# Mutating a minibinder against glucosamine 6-phosphate N-acetyltransferase

The target was a fungal glucosamine 6-phosphate N-acetyltransferase.

Target sequence: MVNYQCSVDLISEEVQKSLPEGYHVRPLEIEDYAKGHLDCLAQLTTVGEIKKEDYEARFNYLKDRQDTYASIVIERDDSKKVVASGTLIVERKFIHALGLCGHIEDIVVDKNQRGKRLGLYVIETLKQIGKTMGCYKIILDCNDGNIPFYQKCGFEKKENEMVHYF

Starting binder: NEDEERRSNLSRIFVLQRNAIARARALGDNSEDAKEAARLVEELLRMVEQRAPFDDIDKVRKEFRRLFNRVRDAAAAAESSSDGSR

Predicted complex (target, then binder):
Amino acid sequence: MVNYQCSVDLISEEVQKSLPEGYHVRPLEIEDYAKGHLDCLAQLTTVGEIKKEDYEARFNYLKDRQDTYASIVIERDDSKKVVASGTLIVERKFIHALGLCGHIEDIVVDKNQRGKRLGLYVIETLKQIGKTMGCYKIILDCNDGNIPFYQKCGFEKKENEMVHYF
Amino acid sequence: NEDEERRSNLSRIFVLQRNAIARARALGDNSEDAKEAARLVEELLRMVEQRAPFDDIDKVRKEFRRLFNRVRDAAAAAESSSDGSR
């Protein structure tokens, strides 16, 4: 029995069928520690060294809060490895009649899978999950170089990210 | 077990969707789509509680998803015409 972070019922058949042959999209699973999940994320930013037990504790934290966190991956069928990843965080608000706002975070596609449009499928999956969960909008931040990609995904440029490091 | 975990997950999803429909109606959606979506999500919640066969739940869910998506599309159109920044 696969230990998924969130429900497979969040992922539509339509999105699954749209992926290229040899790939499938699914929720993050606890065994992804051994399937290259962190190696894939390391192509995005600093990951550091994470012990298995600490990875599993974080996984279980997210699983216990799956009405807030939905992490998904694309697995390559022949290697059984994670080759793309993305996360939806659902913000509960008082505005918009106690509305829900989805945040897309930590989008990465393995550099050796370029040209397969996997980034598009990660985003479409997260958009569909956000819609299914009842979010009134879904937002993200990206650097300038990625703006055209997200515009092709149906996003529009709106505001700016401000950061303060600790 | 696997079946009870799936029932729990489906219930969680349907509660979120019931709340989203209620929110749309509170914001002025009086459409027949919203009314029928509200009816179907209650039926789906009852089916999960009564442990209806998953094939039966999936059939009703397919019809519900179509209506729910139309309710969400209508809400999105209203929001994009009035929503500023935030």

All structures and binding outcomes here were computed, not measured.

1. The first mutant changed the binder's E to D at position 2, I to Y at position 13 and N to Y at position 69, and the prediction was much poorer binding. On helix 1, D2 still touched target M1, while Y13 left target D9, kept L10, reached S7 and M133, and hydrogen-bonded to Q66. On helix 3, Y69 added a hydrogen bond to target T132. The extra contacts did not explain the loss, and the starting design remained the parent.

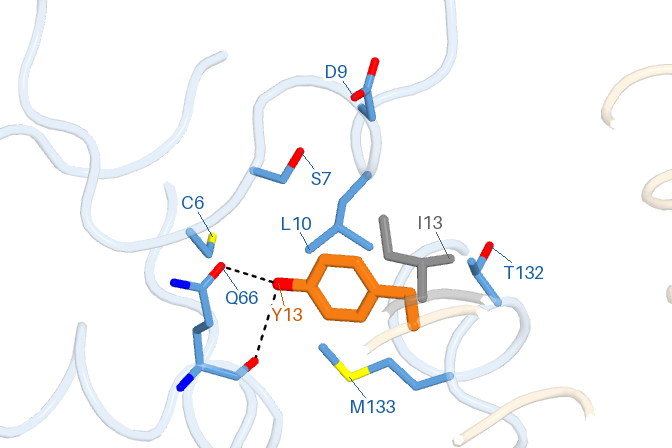
I to Y at position 13, with the old side chain gray, the new one orange and target residues, including D9, L10 and Q66, blue. Dashes in these pictures mark polar contacts in a single prediction; a bond that most other predictions lack is treated as absent in the text.

2. In this binder, E to A at position 5, N to M at position 9 and I to T at position 13 sharply reduced predicted binding. The original residues had formed a salt bridge to target K63 and rested against target S7, D9 and L10. The mutant could not be placed reliably on the target, so its contacts were unknown.

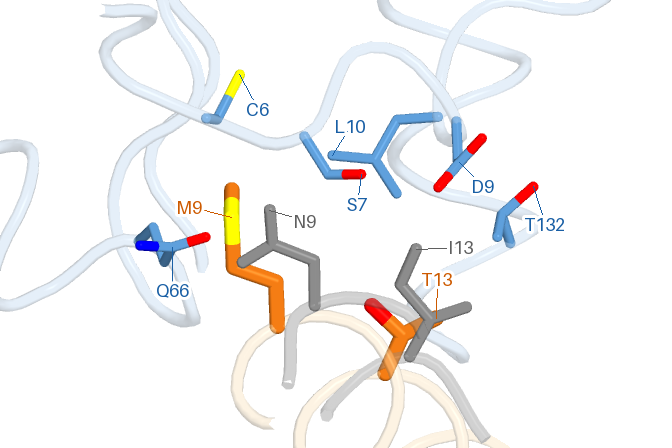
N to M at position 9 and I to T at position 13, with target S7, D9 and L10.

3. After R to L at position 12, R to N at position 23 and R to M at position 72, modelled binding improved. Binder L12 stayed against target Q66 and D67 without arginine's hydrogen bond. N23 hydrogen-bonded to the target backbone at A97 and L98 instead of G134. M72 gave up backbone hydrogen bonds and lay against target K131 and G134, where removing a positive charge beside a lysine may have helped. No mutation could be credited alone, and all three passed into the new parent.

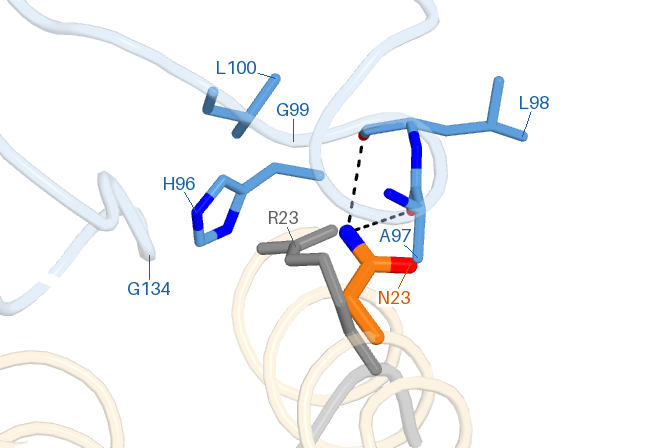
R to N at position 23, with target A97, L98 and G134.

4. The mutant with F to S at position 68 had far lower predicted affinity than the parent. The phenylalanine ring had rested on target T132, whereas the small, polar serine made no lasting contact. Binder R86 also lost touch with target I139. As a single mutation, this suggested that nonpolar bulk over T132 mattered.

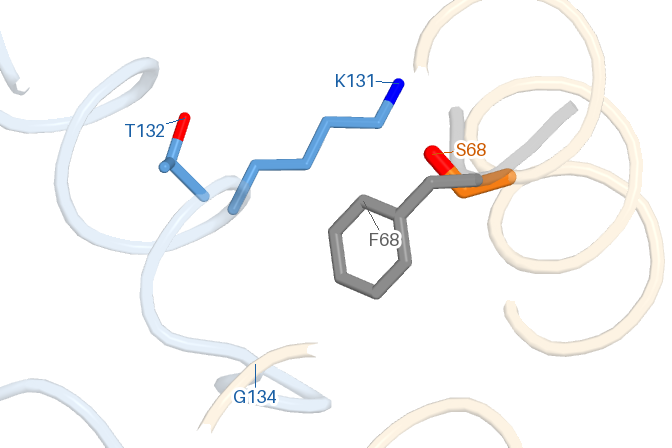
F to S at position 68, with target K131, T132 and G134.

5. Taken together, N to Y at position 9, A to Q at position 20 and N to Y at position 69 were a large loss for computed binding. Binder Y9 spread from target S7 onto D9 and L10, while the binder's L10 and I13 lost their contacts there, so the ring may have displaced its neighbors. New hydrogen bonds from Q20 to the target's G134 backbone and from Y69 to target T132 did not rescue the mutant.

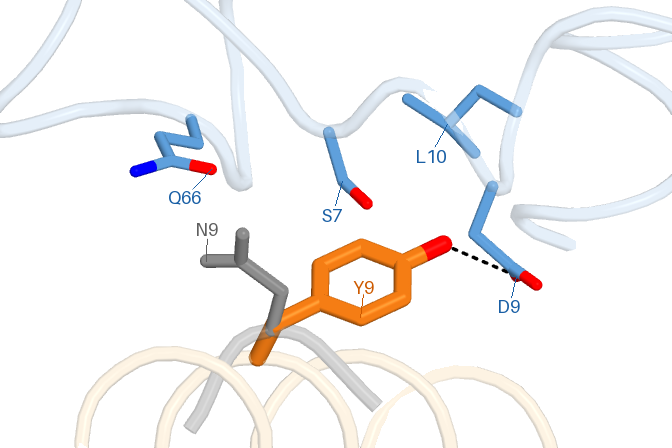
N to Y at position 9, with target S7, D9, L10 and Q66.

6. Introducing E to Q at position 2, E to W at position 5 and N to H at position 9 gave much looser predicted binding. Q2 stayed on target M1. W5 covered target C6, S7, K63 and Q66 but could not form glutamate's salt bridge to K63. H9 added contacts with target L10 and Q66, and binder I13 left target D9. The broader coverage perhaps failed to repay the lost charge pair.

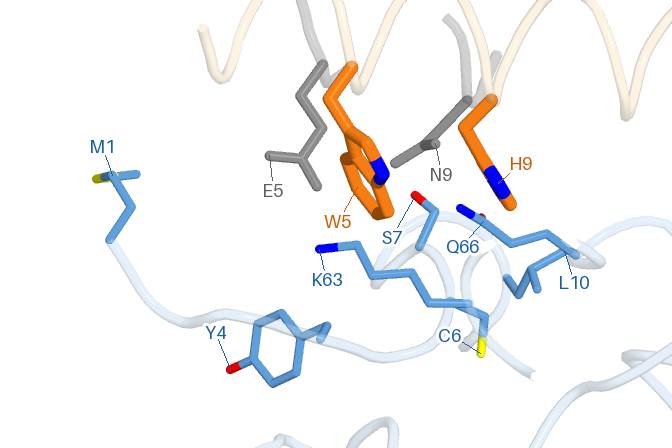
E to W at position 5 and N to H at position 9, with target S7, K63 and Q66.

7. Modelling E to D at position 2, E to P at position 5 and M to Q at position 72 suggested much poorer binding. D2 only grazed target M1, and P5 lost the salt bridge to target K63; proline can also disturb a helix. The more polar Q72 kept target K131 but not G134. Binder D83 lost its salt bridge to target K137 too, leaving several plausible causes.

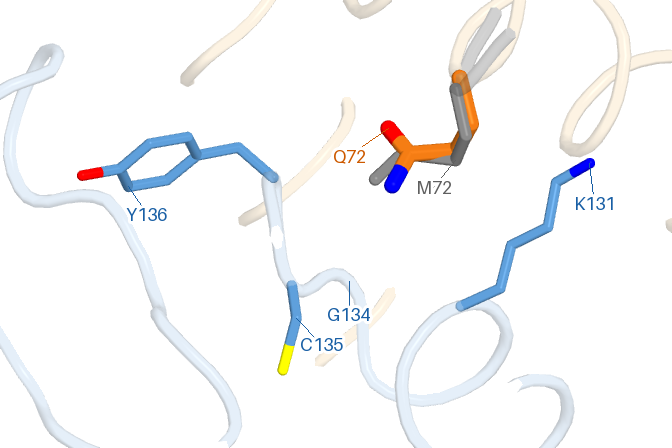
M to Q at position 72, with target K131 and G134.

8. On its own, N to H at position 9 reduced predicted binding. Histidine kept asparagine's contact with target S7 and added a hydrogen bond to target Q66, so the contacts offered no explanation. The parent was still mutant 3.

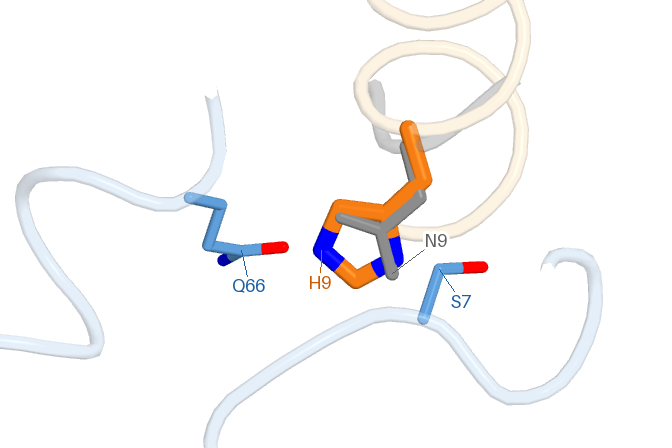
N to H at position 9, with target S7 and Q66.

9. Following R to K at position 6, L to K at position 27 and N to H at position 69, computed binding fell steeply. K27 still touched target H96 and A97, and H69 still touched target K131. K6, though positive, lost arginine's salt bridge to target D9, perhaps because lysine is shorter and lacks the forked tip that suits a carboxylate. Binder L10 and I13 also left D9, and binder Q17 stopped packing against target T132.

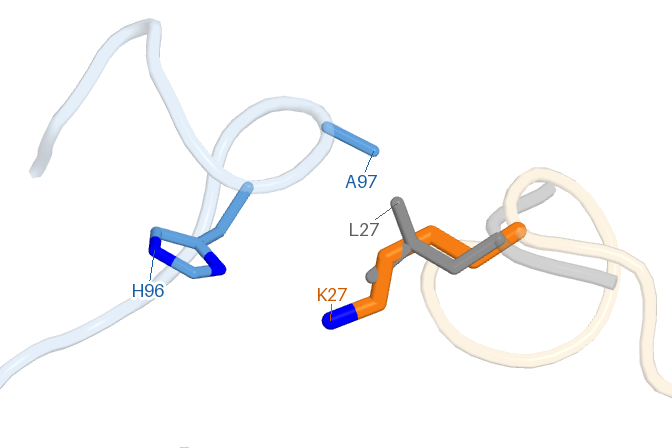
L to K at position 27, with target H96 and A97.

10. With R to K at position 6, F to H at position 68 and R to K at position 86, expected affinity was far below the parent's. H68 kept a ring on target T132, though a more polar one, and K86, in the binder's tail, lost target I139. K6 scarcely reached target D9, which also lost its packing with binder L10 and I13 and its backbone hydrogen bond with binder R61. Both K6 mutants thus disturbed the same cluster.

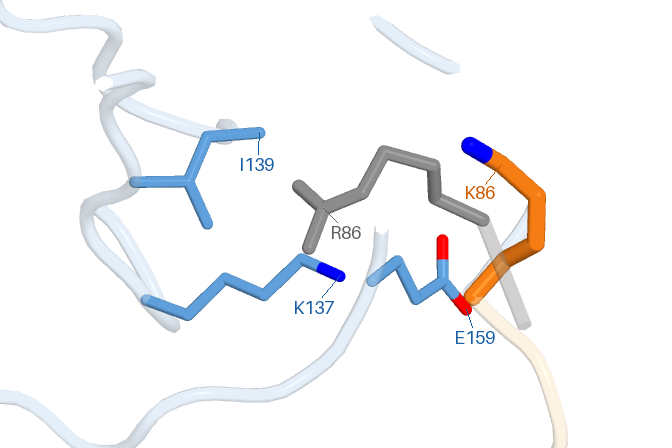
R to K at position 86, with target K137, I139 and E159.

11. The single mutation A to Y at position 75 was a gain for predicted binding. Alanine, on helix 3, had made no consistent contact. Tyrosine reached target H96 and Y136 and hydrogen-bonded to the H96 backbone, probably filling unused space at the interface. Although binder Q17 lost its packing against target T132, this mutant became the parent.

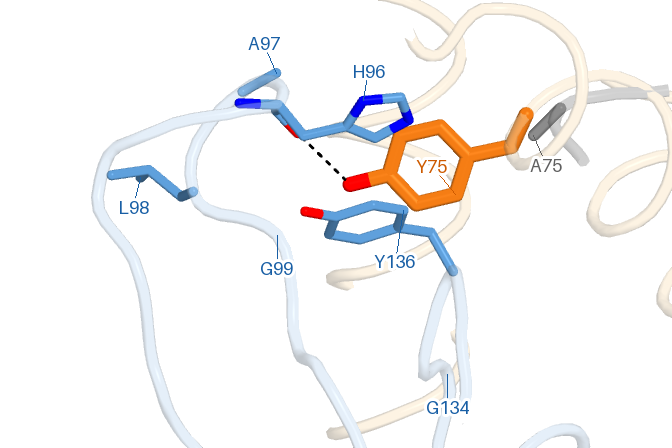
A to Y at position 75, with target H96 and Y136.

12. Putting in L to T at position 10, A to Q at position 20 and E to D at position 79 loosened modelled binding. Q20 again reached target L100 and the G134 backbone, and D79 touched target Y136 as well as H96. However, the smaller T10 only brushed target D9, binder I13 left it, and binder R61 lost both its salt bridge and its hydrogen bond there. Those losses may have outweighed the gains.

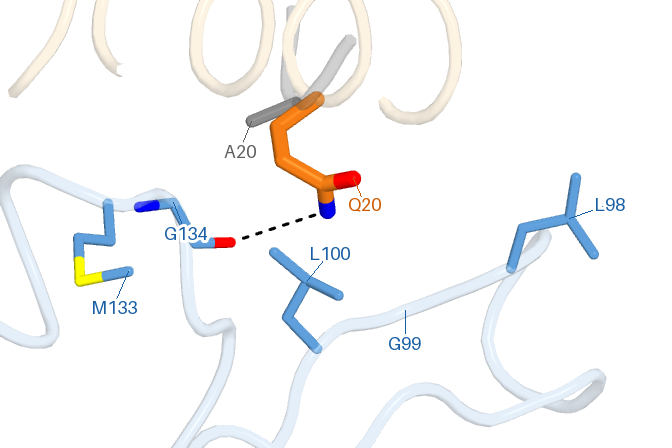
A to Q at position 20, with target L100 and G134.

13. Calculations on L to M at position 16, N to F at position 69 and E to V at position 79 suggested better binding. M16 kept target D67 and M133, F69 kept target K131, and V79 touched target Y136 in addition to H96. Binder D83 gained a hydrogen bond to H96, while Y75 lost some of its contact there. Nonpolar side chains may have better suited the lysine's hydrocarbon stem and the two rings. All three mutations were carried forward, with their separate effects unknown.

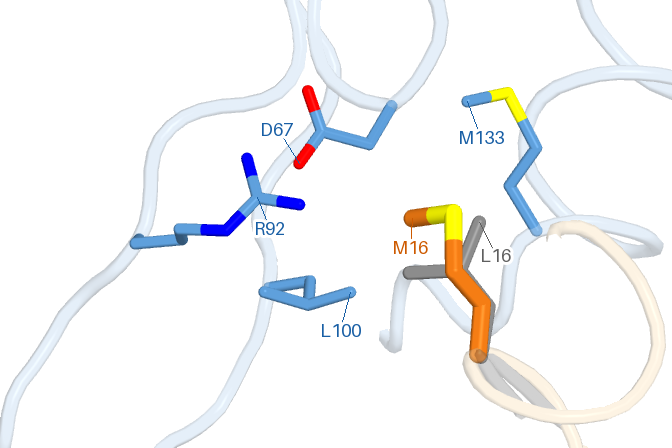
L to M at position 16, with target D67 and M133.

14. In the new parent, E to Y at position 2, L to W at position 27 and Y to E at position 75 greatly reduced predicted binding. Y2 still touched target M1, and W27 kept target H96 but lost A97. E75 lost the hydrogen bond to the H96 backbone and hardly met target Y136, plausibly undoing tyrosine's earlier benefit. Binder D83 also lost its hydrogen bond to H96.

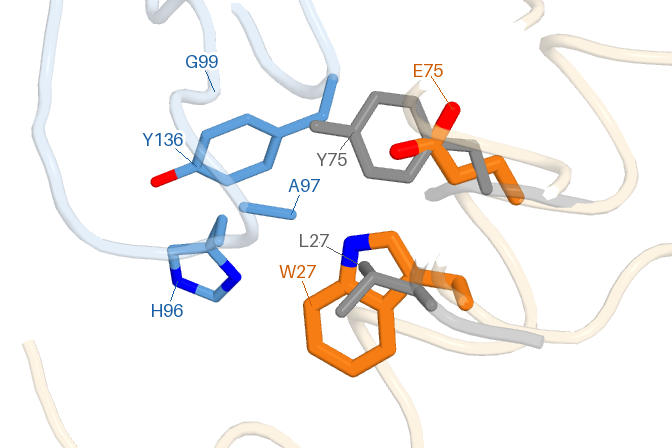
Y to E at position 75 and L to W at position 27, with target H96, A97 and Y136.

15. After A to V at position 26, V to Y at position 79 and D to N at position 83, computed binding was reduced. V26 lost alanine's faint contact with target A97, and Y79 kept the same partners as valine. N83 no longer touched or hydrogen-bonded to target H96, a possible cause of the decline.

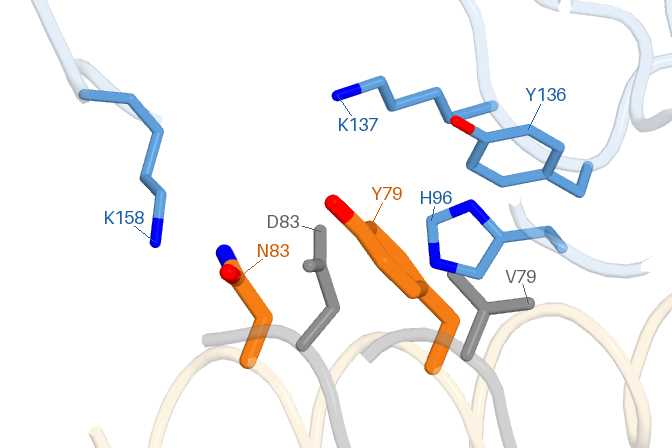
V to Y at position 79 and D to N at position 83, with target H96, Y136 and K137.

The best design was mutant 13, which carried L12, M16, N23, F69, M72, Y75 and V79. It was predicted to bind far better than the start, with a confidently modelled interface.

Final binder: NEDEERRSNLSLIFVMQRNAIANARALGDNSEDAKEAARLVEELLRMVEQRAPFDDIDKVRKEFRRLFFRVMDAYAAAVSSSDGSR

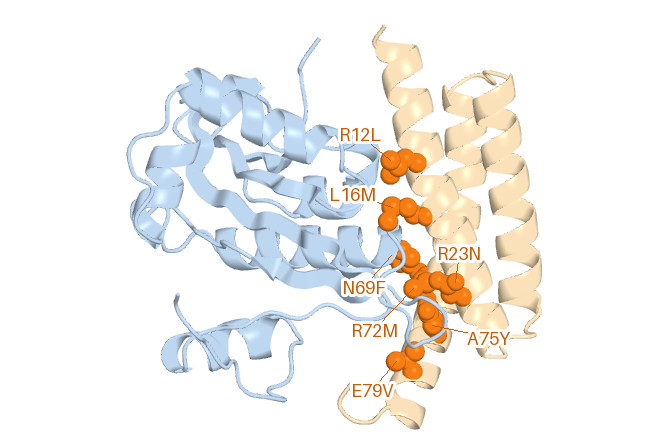
The final complex, with the target pale blue, the binder pale orange and side chains that differ from the start as orange spheres.

Overall, the predictions favored a binder that kept R6, L10, I13 and R61 around target D9, an acidic E5 facing target K63, and asparagine at position 9. Further along helix 1, they favored a combination of nonpolar L12, M16 and L27 with a short, polar N23 reaching the target backbone. On helix 3, the clearest evidence supported aromatic rings: F68 on target T132, and Y75 by target H96 and Y136. Nonpolar F69, M72 and V79, and D83 beside target H96, were supported only in combinations. The predictions disfavored serine at position 68, larger residues at position 9, and mutants that gained contacts while losing those with target D9 or the salt bridge to target K63.